The target is the chloroplast ATP synthase epsilon chain.

Target sequence: MTLNLCVLTPNRIIWDSEVKEIILPTNSGQIGVLPNHAPIATAVDIGLLRIRLNDQWLTVALMGGFARIGNNEIAVLGNDAEISTDIDPQEAQQALEKAEANLNKAEGKRQIIEANLALRRARTRVEAINVNATSD

Starting minibinder sequence: PPPHHSNYNWSGLTRKEALEIDIKLQKRLLRLVQNILKEFEENPKAETIPMIPMTKVFIKRLKEYIAEDKEELAKQ

The predicted pose of the binder on its target:
Amino acid sequence: MTLNLCVLTPNRIIWDSEVKEIILPTNSGQIGVLPNHAPIATAVDIGLLRIRLNDQWLTVALMGGFARIGNNEIAVLGNDAEISTDIDPQEAQQALEKAEANLNKAEGKRQIIEANLALRRARTRVEAINVNATSD
Amino acid sequence: PPPHHSNYNWSGLTRKEALEIDIKLQKRLLRLVQNILKEFEENPKAETIPMIPMTKVFIKRLKEYIAEDKEELAKQ
Repeated sequence: MTLNLCVLTPNRIIWDSEVKEIILPTNSGQIGVLPNHAPIATAVDIGLLRIRLNDQWLTVALMGGFARIGNNEIAVLGNDAEISTDIDPQEAQQALEKAEANLNKAEGKRQIIEANLALRRARTRVEAINVNATSD
Repeated sequence: PPPHHSNYNWSGLTRKEALEIDIKLQKRLLRLVQNILKEFEENPKAETIPMIPMTKVFIKRLKEYIAEDKEELAKQ
């Protein structure tokens, strides 16, 4: 049995294919979705979307959004998303270092909130690369 | 490039044929997202009402992509 998964961002279609399972990053933790999962619409957090094909897992760095599940169909509408294999490791590490520096320099509530959000996004991109590299 | 760039698979297909397929796939996605919006608007809940603006953005973007493909198709 399979699920039909589409992962969309405002700029492009990230994924549109059958999958065996996904793991969604939600604000209450990770949730696993298998075929015949009950209908749900949920916010998704900045984190890793894990996709199981057969014996292989694919990782997507997801920058928040929402998911709608029903009738073995999953739509993930993300603010941004990158498949881990498309992320340049050097660029991701540099973006992480920049995000850390910006948080260190941030002054006032708005700058601190924005800097922490940017740091979470940069960490998620690096995490996606690292998880994919160790998942053999 | 991301997997949706692989949907421009020209192997064994003309550009016209690839554009026709891409339009069909995007129209299917547009219908899916439109049905989600209809569900959210017809059965509003506290957890889904905040999702409506983003859902509308996605519908607008998919319509724009279809229009771009149709414009390119007309040049073929």

All structures and binding outcomes described here come from computational prediction, not from measurement.

## Variant 1: positions 33 and 61

The binder mutations p.Val33Gly+p.Arg61Lys rank far lower than the starting design, which remains the baseline. Val33, in helix 1, grazes target Leu8 and Leu77, while Arg61, in helix 2, lies against target Pro10 and hydrogen-bonds to its backbone. The variant has no reliable pose, so its contacts cannot be read. Glycine may destabilize the helix, and lysine may be a poor substitute for arginine's broad guanidinium group.

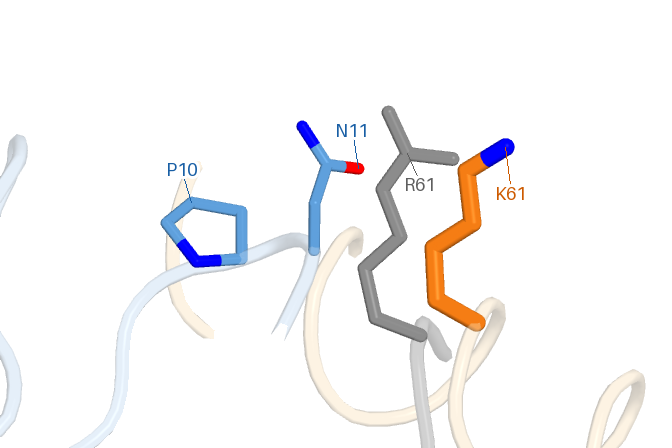
The p.Arg61Lys site near target Pro10 and Asn11, with the old side chain in gray, the new in orange and target residues in blue. Throughout, dashed lines are the polar contacts of just the one model drawn; the text goes by what most predictions agree on, which may be fewer bonds.

## Variant 2: positions 28 and 65

With p.Arg28Trp+p.Tyr65Phe, predicted affinity decreases sharply, and the baseline stays. Binder Arg28, in helix 1, forms a salt bridge with target Asp16. Tyr65, in helix 2, rests on target Asn11 and Arg12 and hydrogen-bonds to the backbone from Pro10 to Arg12. Tryptophan lacks the charge and phenylalanine the hydroxyl for these polar interactions, but no credible pose emerges to show which loss matters.

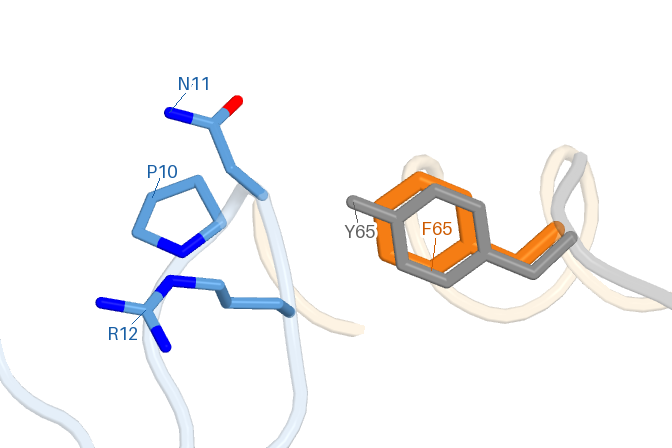
The p.Tyr65Phe site with target Pro10, Asn11 and Arg12.

## Variant 3: positions 57 and 65

The pair p.Val57Tyr+p.Tyr65Phe outperforms the baseline in silico and replaces it. Val57, in helix 2, has no steady contact, whereas Tyr57 reaches target Pro10, and aromatic faces generally pack well against proline rings. Binder Phe65 gives up the hydrogen bonds but still covers target Asn11 and Arg12. The hydroxyl is thus dispensable here, which casts suspicion on p.Arg28Trp in variant 2. How the gain divides between the present mutations is unknown.

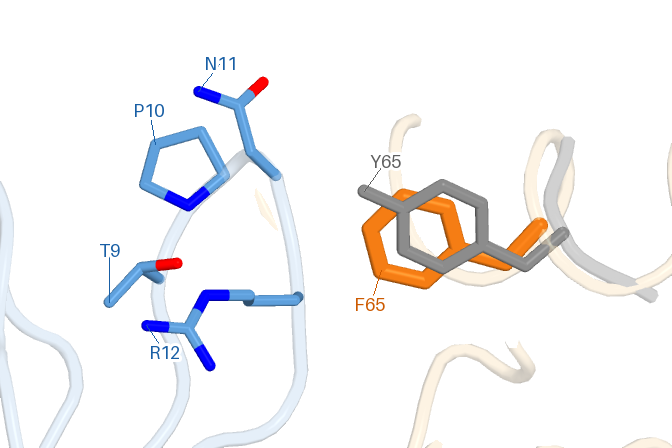
The p.Tyr65Phe site beside target residues Thr9 to Arg12.

## Variant 4: positions 39 and 57

A much poorer predicted binder results from p.Glu39Thr+p.Tyr57Ile, and neither mutation is kept. Glu39, in helix 1, forms a salt bridge with target Arg68, which the short, neutral threonine only brushes. Binder Ile57 loses the contact that tyrosine makes with target Pro10. Both losses plausibly contribute.

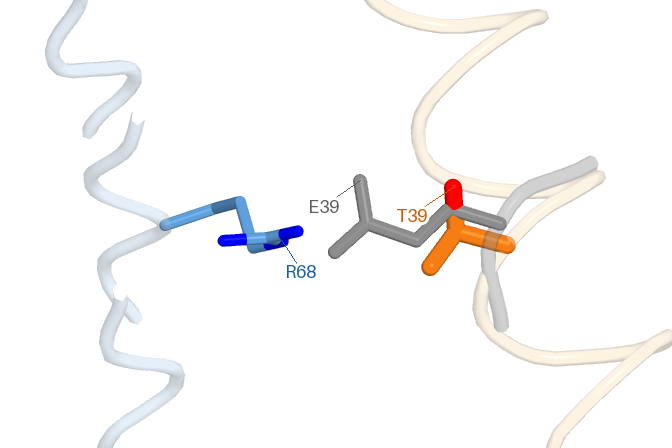
The p.Glu39Thr site opposite target Arg68.

## Variant 5: positions 5 and 25

Predicted affinity is essentially unchanged by p.His5Tyr+p.Leu25Ala, so the baseline stands. In the binder's N-terminal loop, His5 lies against target Ile13 and Asp16 and hydrogen-bonds to the latter. Tyrosine, another polar ring, does the same and also bonds to the Asp16 backbone, while binder Arg61 gains a hydrogen bond to target Asn11. Position 25, in helix 1, has no persistent contact as leucine or alanine. The added hydrogen bonds bring no evident net benefit.

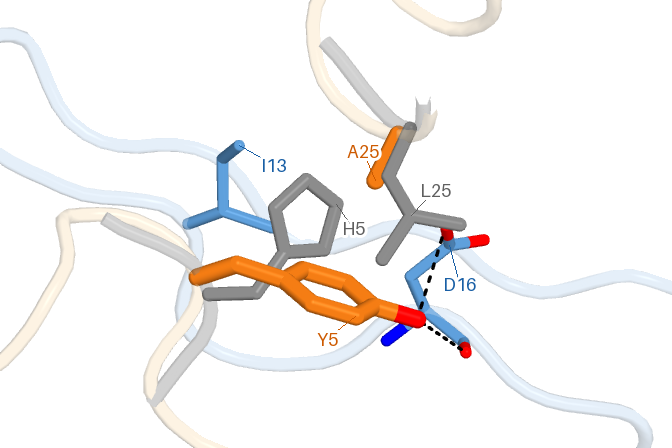
The p.His5Tyr+p.Leu25Ala mutations, shown with target Ile13 and Asp16.

## Variant 6: positions 4 and 61

The combination p.His4Arg+p.Arg61Gln is predicted to impair binding and is set aside. Binder residue 4 keeps its backbone-to-backbone hydrogen bond with target Ile13. Gln61 still bonds to the backbone of target Pro10 but no longer packs against that residue. Elsewhere, binder Phe65 loses target Arg12, and binder Gln26 gains contact with target Ile13. Thinner coverage of the target's Pro10 loop may explain the decline, though Arg4 could also carry a cost.

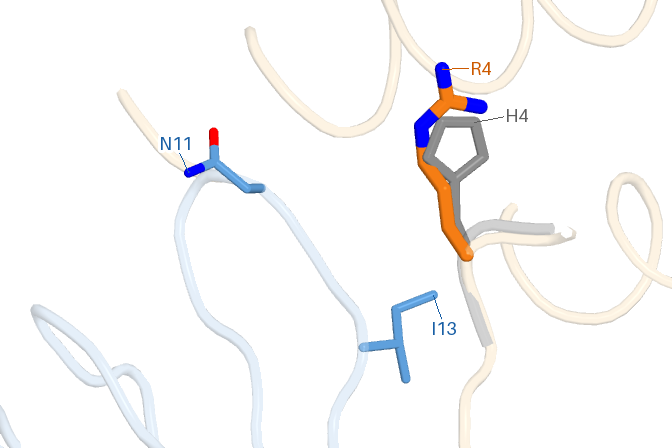
The p.His4Arg site with target Asn11 and Ile13.

## Variant 7: positions 28 and 58

Introducing p.Arg28Asp+p.Phe58Leu lowers the ranking greatly, leaving the baseline in place. Binder Asp28 loses the salt bridge to target Asp16 and now carries the same charge as that former partner. Phe58, in helix 2, spans target Leu8, Thr9, Pro10 and Leu77, and the smaller leucine misses Pro10. Binder residues 4 to 6 also lose contacts with target Ile13. New packing elsewhere, including binder Thr48 on target Phe66, apparently cannot compensate.

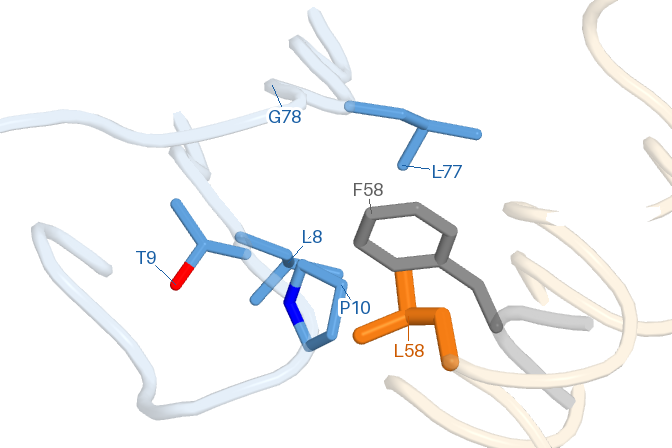
The p.Phe58Leu site among target Leu8, Thr9, Pro10, Leu77 and Gly78.

## Variant 8: positions 4 and 40

The variant p.His4Ser+p.Phe40Lys underperforms badly in silico and is discarded. Phe40, in helix 1, covers target Ala41, Phe66 and Arg68. Lysine retains only Phe66 and brings a positive charge to a largely nonpolar patch beside an arginine. The binder's N-terminal loop also slips: Ser4 pairs with the backbone of target Ile14 instead of Ile13, and His5 moves from target Ile13 to Trp15. Either disturbance could account for the drop.

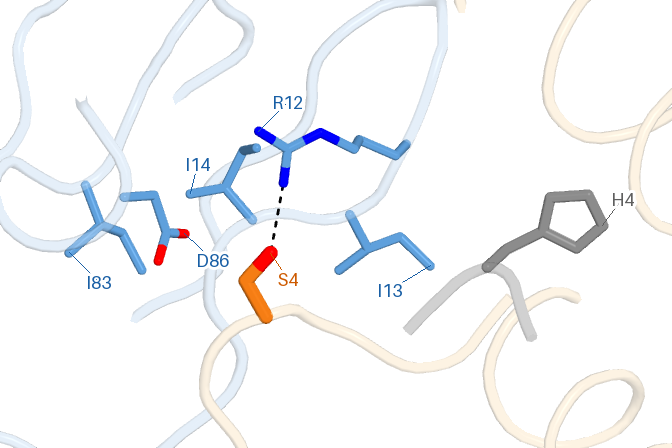
The p.His4Ser site near target Arg12, Ile13 and Ile14, with the old binder laid onto the new pose.

## Variant 9: positions 32 and 65

With p.Leu32Arg+p.Phe65Asp, the design ranks about level with the baseline, which is retained. Leu32, in helix 1, only skims target Cys6, Glu73 and Ala75. The longer arginine packs against Cys6 and hydrogen-bonds to the backbones of target Asn4 and Ile74. Meanwhile binder Asp65 gives up the ring's packing on target Asn11 and Arg12, keeping only faint contact with that loop. A gain may be offsetting a loss, or both changes may matter little.

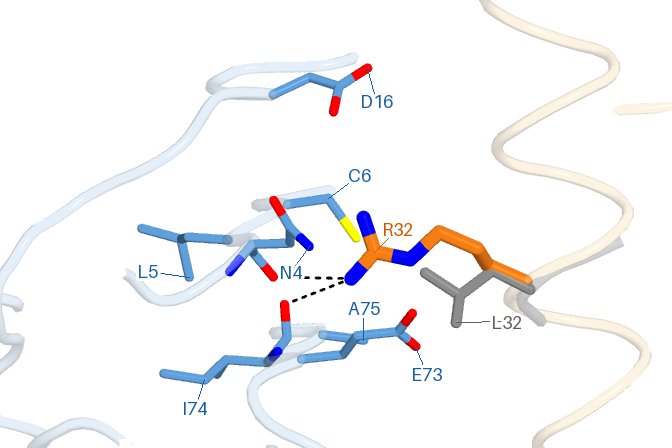
The p.Leu32Arg site with target Asn4, Cys6, Glu73, Ile74 and Ala75.

## Variant 10: positions 29 and 58

Predicted affinity decreases with p.Leu29Arg+p.Phe58Asn, and the baseline holds. Leu29, in helix 1, sits on target Cys6, Ile13 and Asp16, and arginine preserves these contacts while adding a salt bridge to Asp16. Binder Asn58 hydrogen-bonds to the backbones of target Thr9 and Pro10 but abandons Leu8 and Leu77. Binder residues 4 to 6 also lose hydrogen bonds to target Ile13 and Asp16. The new polar interactions seem a poor exchange for nonpolar packing and a well-seated loop.

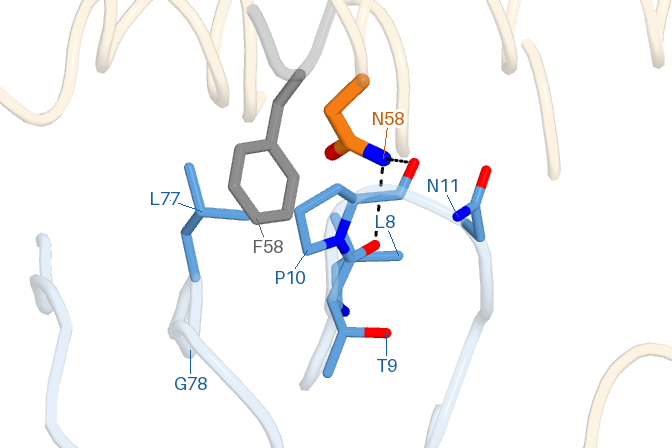
The p.Phe58Asn site with target residues Leu8 to Asn11, Leu77 and Gly78.

## Variant 11: positions 6 and 62

The mutations p.Ser6Ala+p.Leu62Glu are predicted to impair binding severely and are dropped. Ser6, in the binder's N-terminal loop, hydrogen-bonds to target Arg12 and the backbones of Ile13 and Ile14. Leu62, in helix 2, lightly touches target Leu8 and Ile13. The variant yields no dependable pose. Alanine removes a hydroxyl that may secure the loop, and glutamate puts a charge in greasy surroundings, so both are suspect.

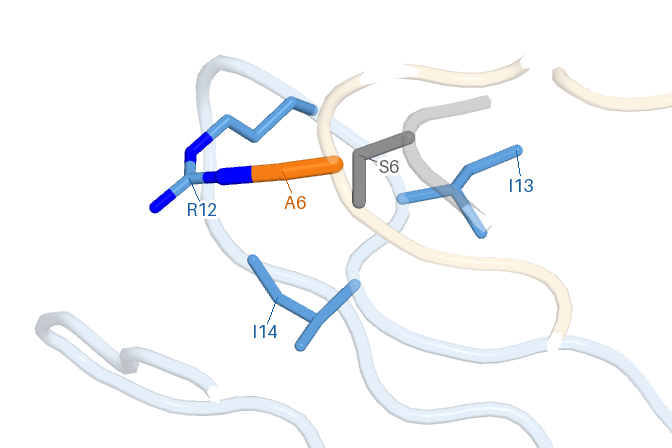
The p.Ser6Ala site with target Arg12, Ile13 and Ile14.

## Variant 12: positions 26 and 58

The pair p.Gln26Thr+p.Phe58His gives a better predicted binder and becomes the baseline. Position 26, in helix 1, only grazes target Ile13 before and after. Binder His58 keeps phenylalanine's contacts with target Leu8, Thr9, Pro10 and Leu77, suggesting that a flat ring suits this site. Binder Asn7, Leu62 and Phe65 gain packing on target Ile83, Ile13 and Pro10, respectively, while binder Met54 loses target Leu77. The benefit may lie in this resettling, since the mutated residues' own contacts do not explain it.

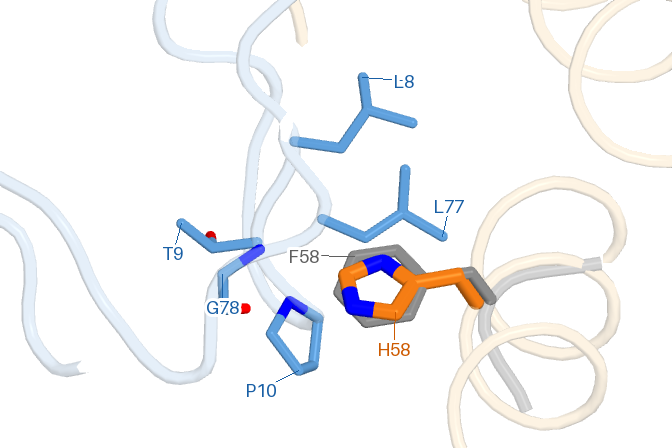
The p.Phe58His site among target Leu8, Thr9, Pro10, Leu77 and Gly78.

## Variant 13: positions 57 and 58

The reversions p.Tyr57Val+p.His58Phe perform about as well as the baseline in silico and are not adopted. Binder Val57 and Phe65 both lose contact with target Pro10, Phe58 touches the same residues as histidine, and binder Met54 regains target Leu77. Tyr57 and His58 are therefore dispensable as a pair. This hints that the retained Thr26 and Phe65 contribute to the earlier gains, though neither is tested alone.

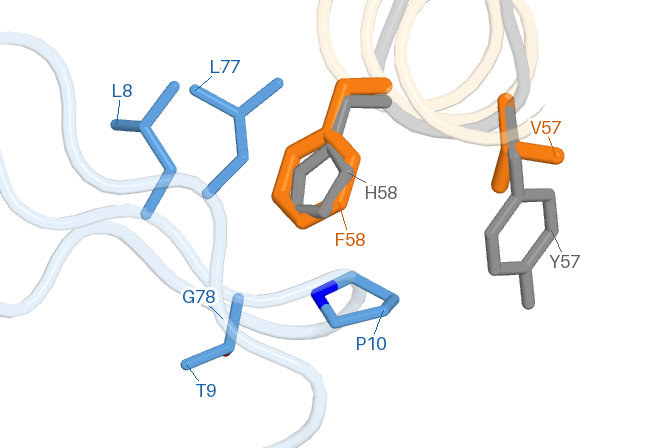
The p.Tyr57Val+p.His58Phe mutations with target Leu8, Thr9, Pro10, Leu77 and Gly78.

## Variant 14: positions 51 and 61

A design bearing p.Met51Val+p.Arg61Trp ranks far lower, so the baseline is unchanged. Met51, in helix 2, stretches across target Ala41, Thr42 and Phe66, but the short, branched valine reaches only Phe66. Binder Trp61 lies against target Pro10 and Asn11 without arginine's hydrogen bond. Binder His4 and Ser6 also lose hydrogen bonds to the target strand at Arg12 and Ile13. Added contacts, such as a bond from binder His58 to the backbone of target Thr9, seem insufficient to offset these losses.

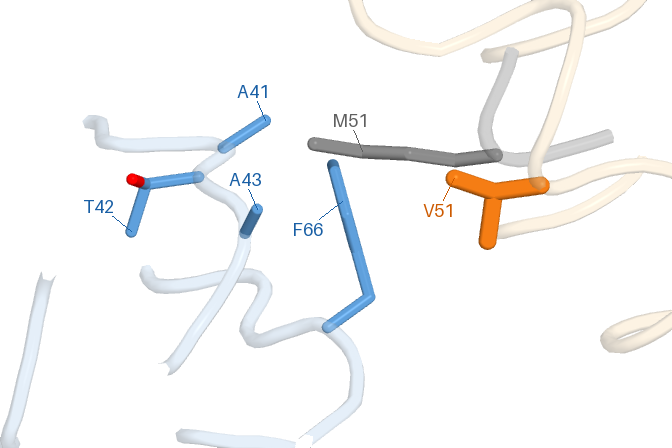
The p.Met51Val site with target Ala41, Thr42, Ala43 and Phe66.

## Variant 15: positions 4 and 15

The variant p.His4Arg+p.Arg15Tyr underperforms in silico and is not carried forward. Binder Arg4 keeps the backbone pairing with target Ile13 and adds a hydrogen bond to the backbone of target Asn11. Position 15, in helix 1, has no steady contact in either form. Binder Asn7 trades packing on target Ile83 for hydrogen bonds to Asp16 and Ser17, while binder Phe40 and Leu62 lose target Arg68 and Ile13, respectively. Lost packing may be the cause. Arg4 also features in the decline of variant 6, again with a partner mutation.

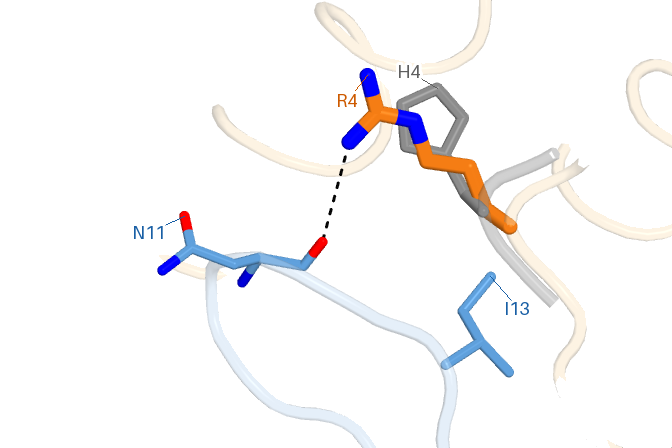
The p.His4Arg site beside target Asn11 and Ile13.

## Variant 16: positions 29 and 62

With p.Leu29Gln+p.Leu62Ile, predicted affinity decreases and the baseline is kept. Binder Gln29 still touches target Cys6 and Ile13 but replaces packing on Asp16 with a hydrogen bond. Binder Ile62 loses leucine's contact with target Ile13 and only skims Leu8. Binder His5 also lets go of target Asp16, and Ser6 loses its hydrogen bond to target Arg12. The two leucines probably provide a better nonpolar surround for target Ile13.

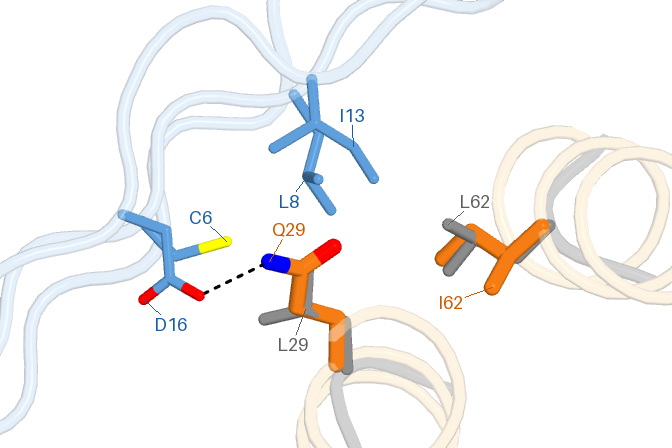
The p.Leu29Gln+p.Leu62Ile mutations with target Cys6, Leu8, Ile13 and Asp16.

## What the predictions favor

The best design is variant 12, which carries p.Gln26Thr+p.Val57Tyr+p.Phe58His+p.Tyr65Phe relative to the start. It ranks far higher than the starting design, and its interface is modelled with confidence.

Final sequence: PPPHHSNYNWSGLTRKEALEIDIKLTKRLLRLVQNILKEFEENPKAETIPMIPMTKYHIKRLKEFIAEDKEELAKQ

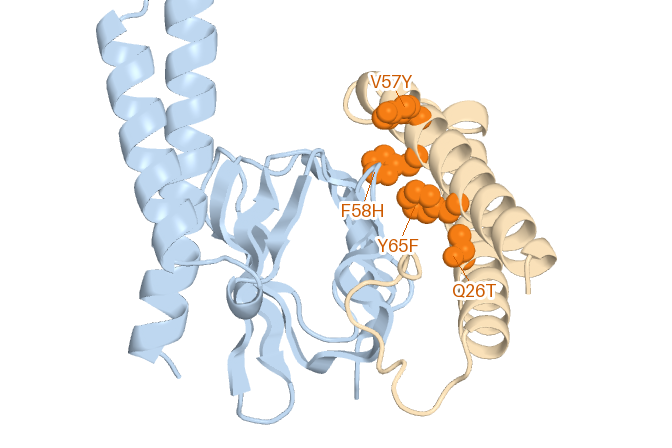
The whole final complex, with the target in pale blue, the binder in pale orange and side chains that differ from the start as orange spheres.

Because the mutations come in pairs, preferences at single positions remain inferences. Along the target strand containing Ile13, the predictions favor a binder loop with His4 paired backbone to backbone, histidine or tyrosine at 5, and serine at 6, supported by leucines at 29 and 62. Around target Leu8, Pro10 and Leu77, they favor histidine or phenylalanine at binder position 58 and arginine at 61. Phe65 and Tyr57 add coverage of the target's Pro10 loop, although both appear replaceable, and the best design's Thr26 has no clear contact role.

On the target patch formed by Ala41, Thr42 and Phe66, the predictions favor large nonpolar side chains, supplied by binder Phe40 and Met51 with Met54 alongside. They also favor complementary charges, with binder Arg28 facing target Asp16 and binder Glu39 facing target Arg68. The changes to avoid are those that break these salt bridges, shorten or add charge to the main nonpolar contacts, put glycine at binder position 33, or unseat the N-terminal loop. Extra hydrogen bonds bring no predicted advantage in these variants when they come at the expense of packing.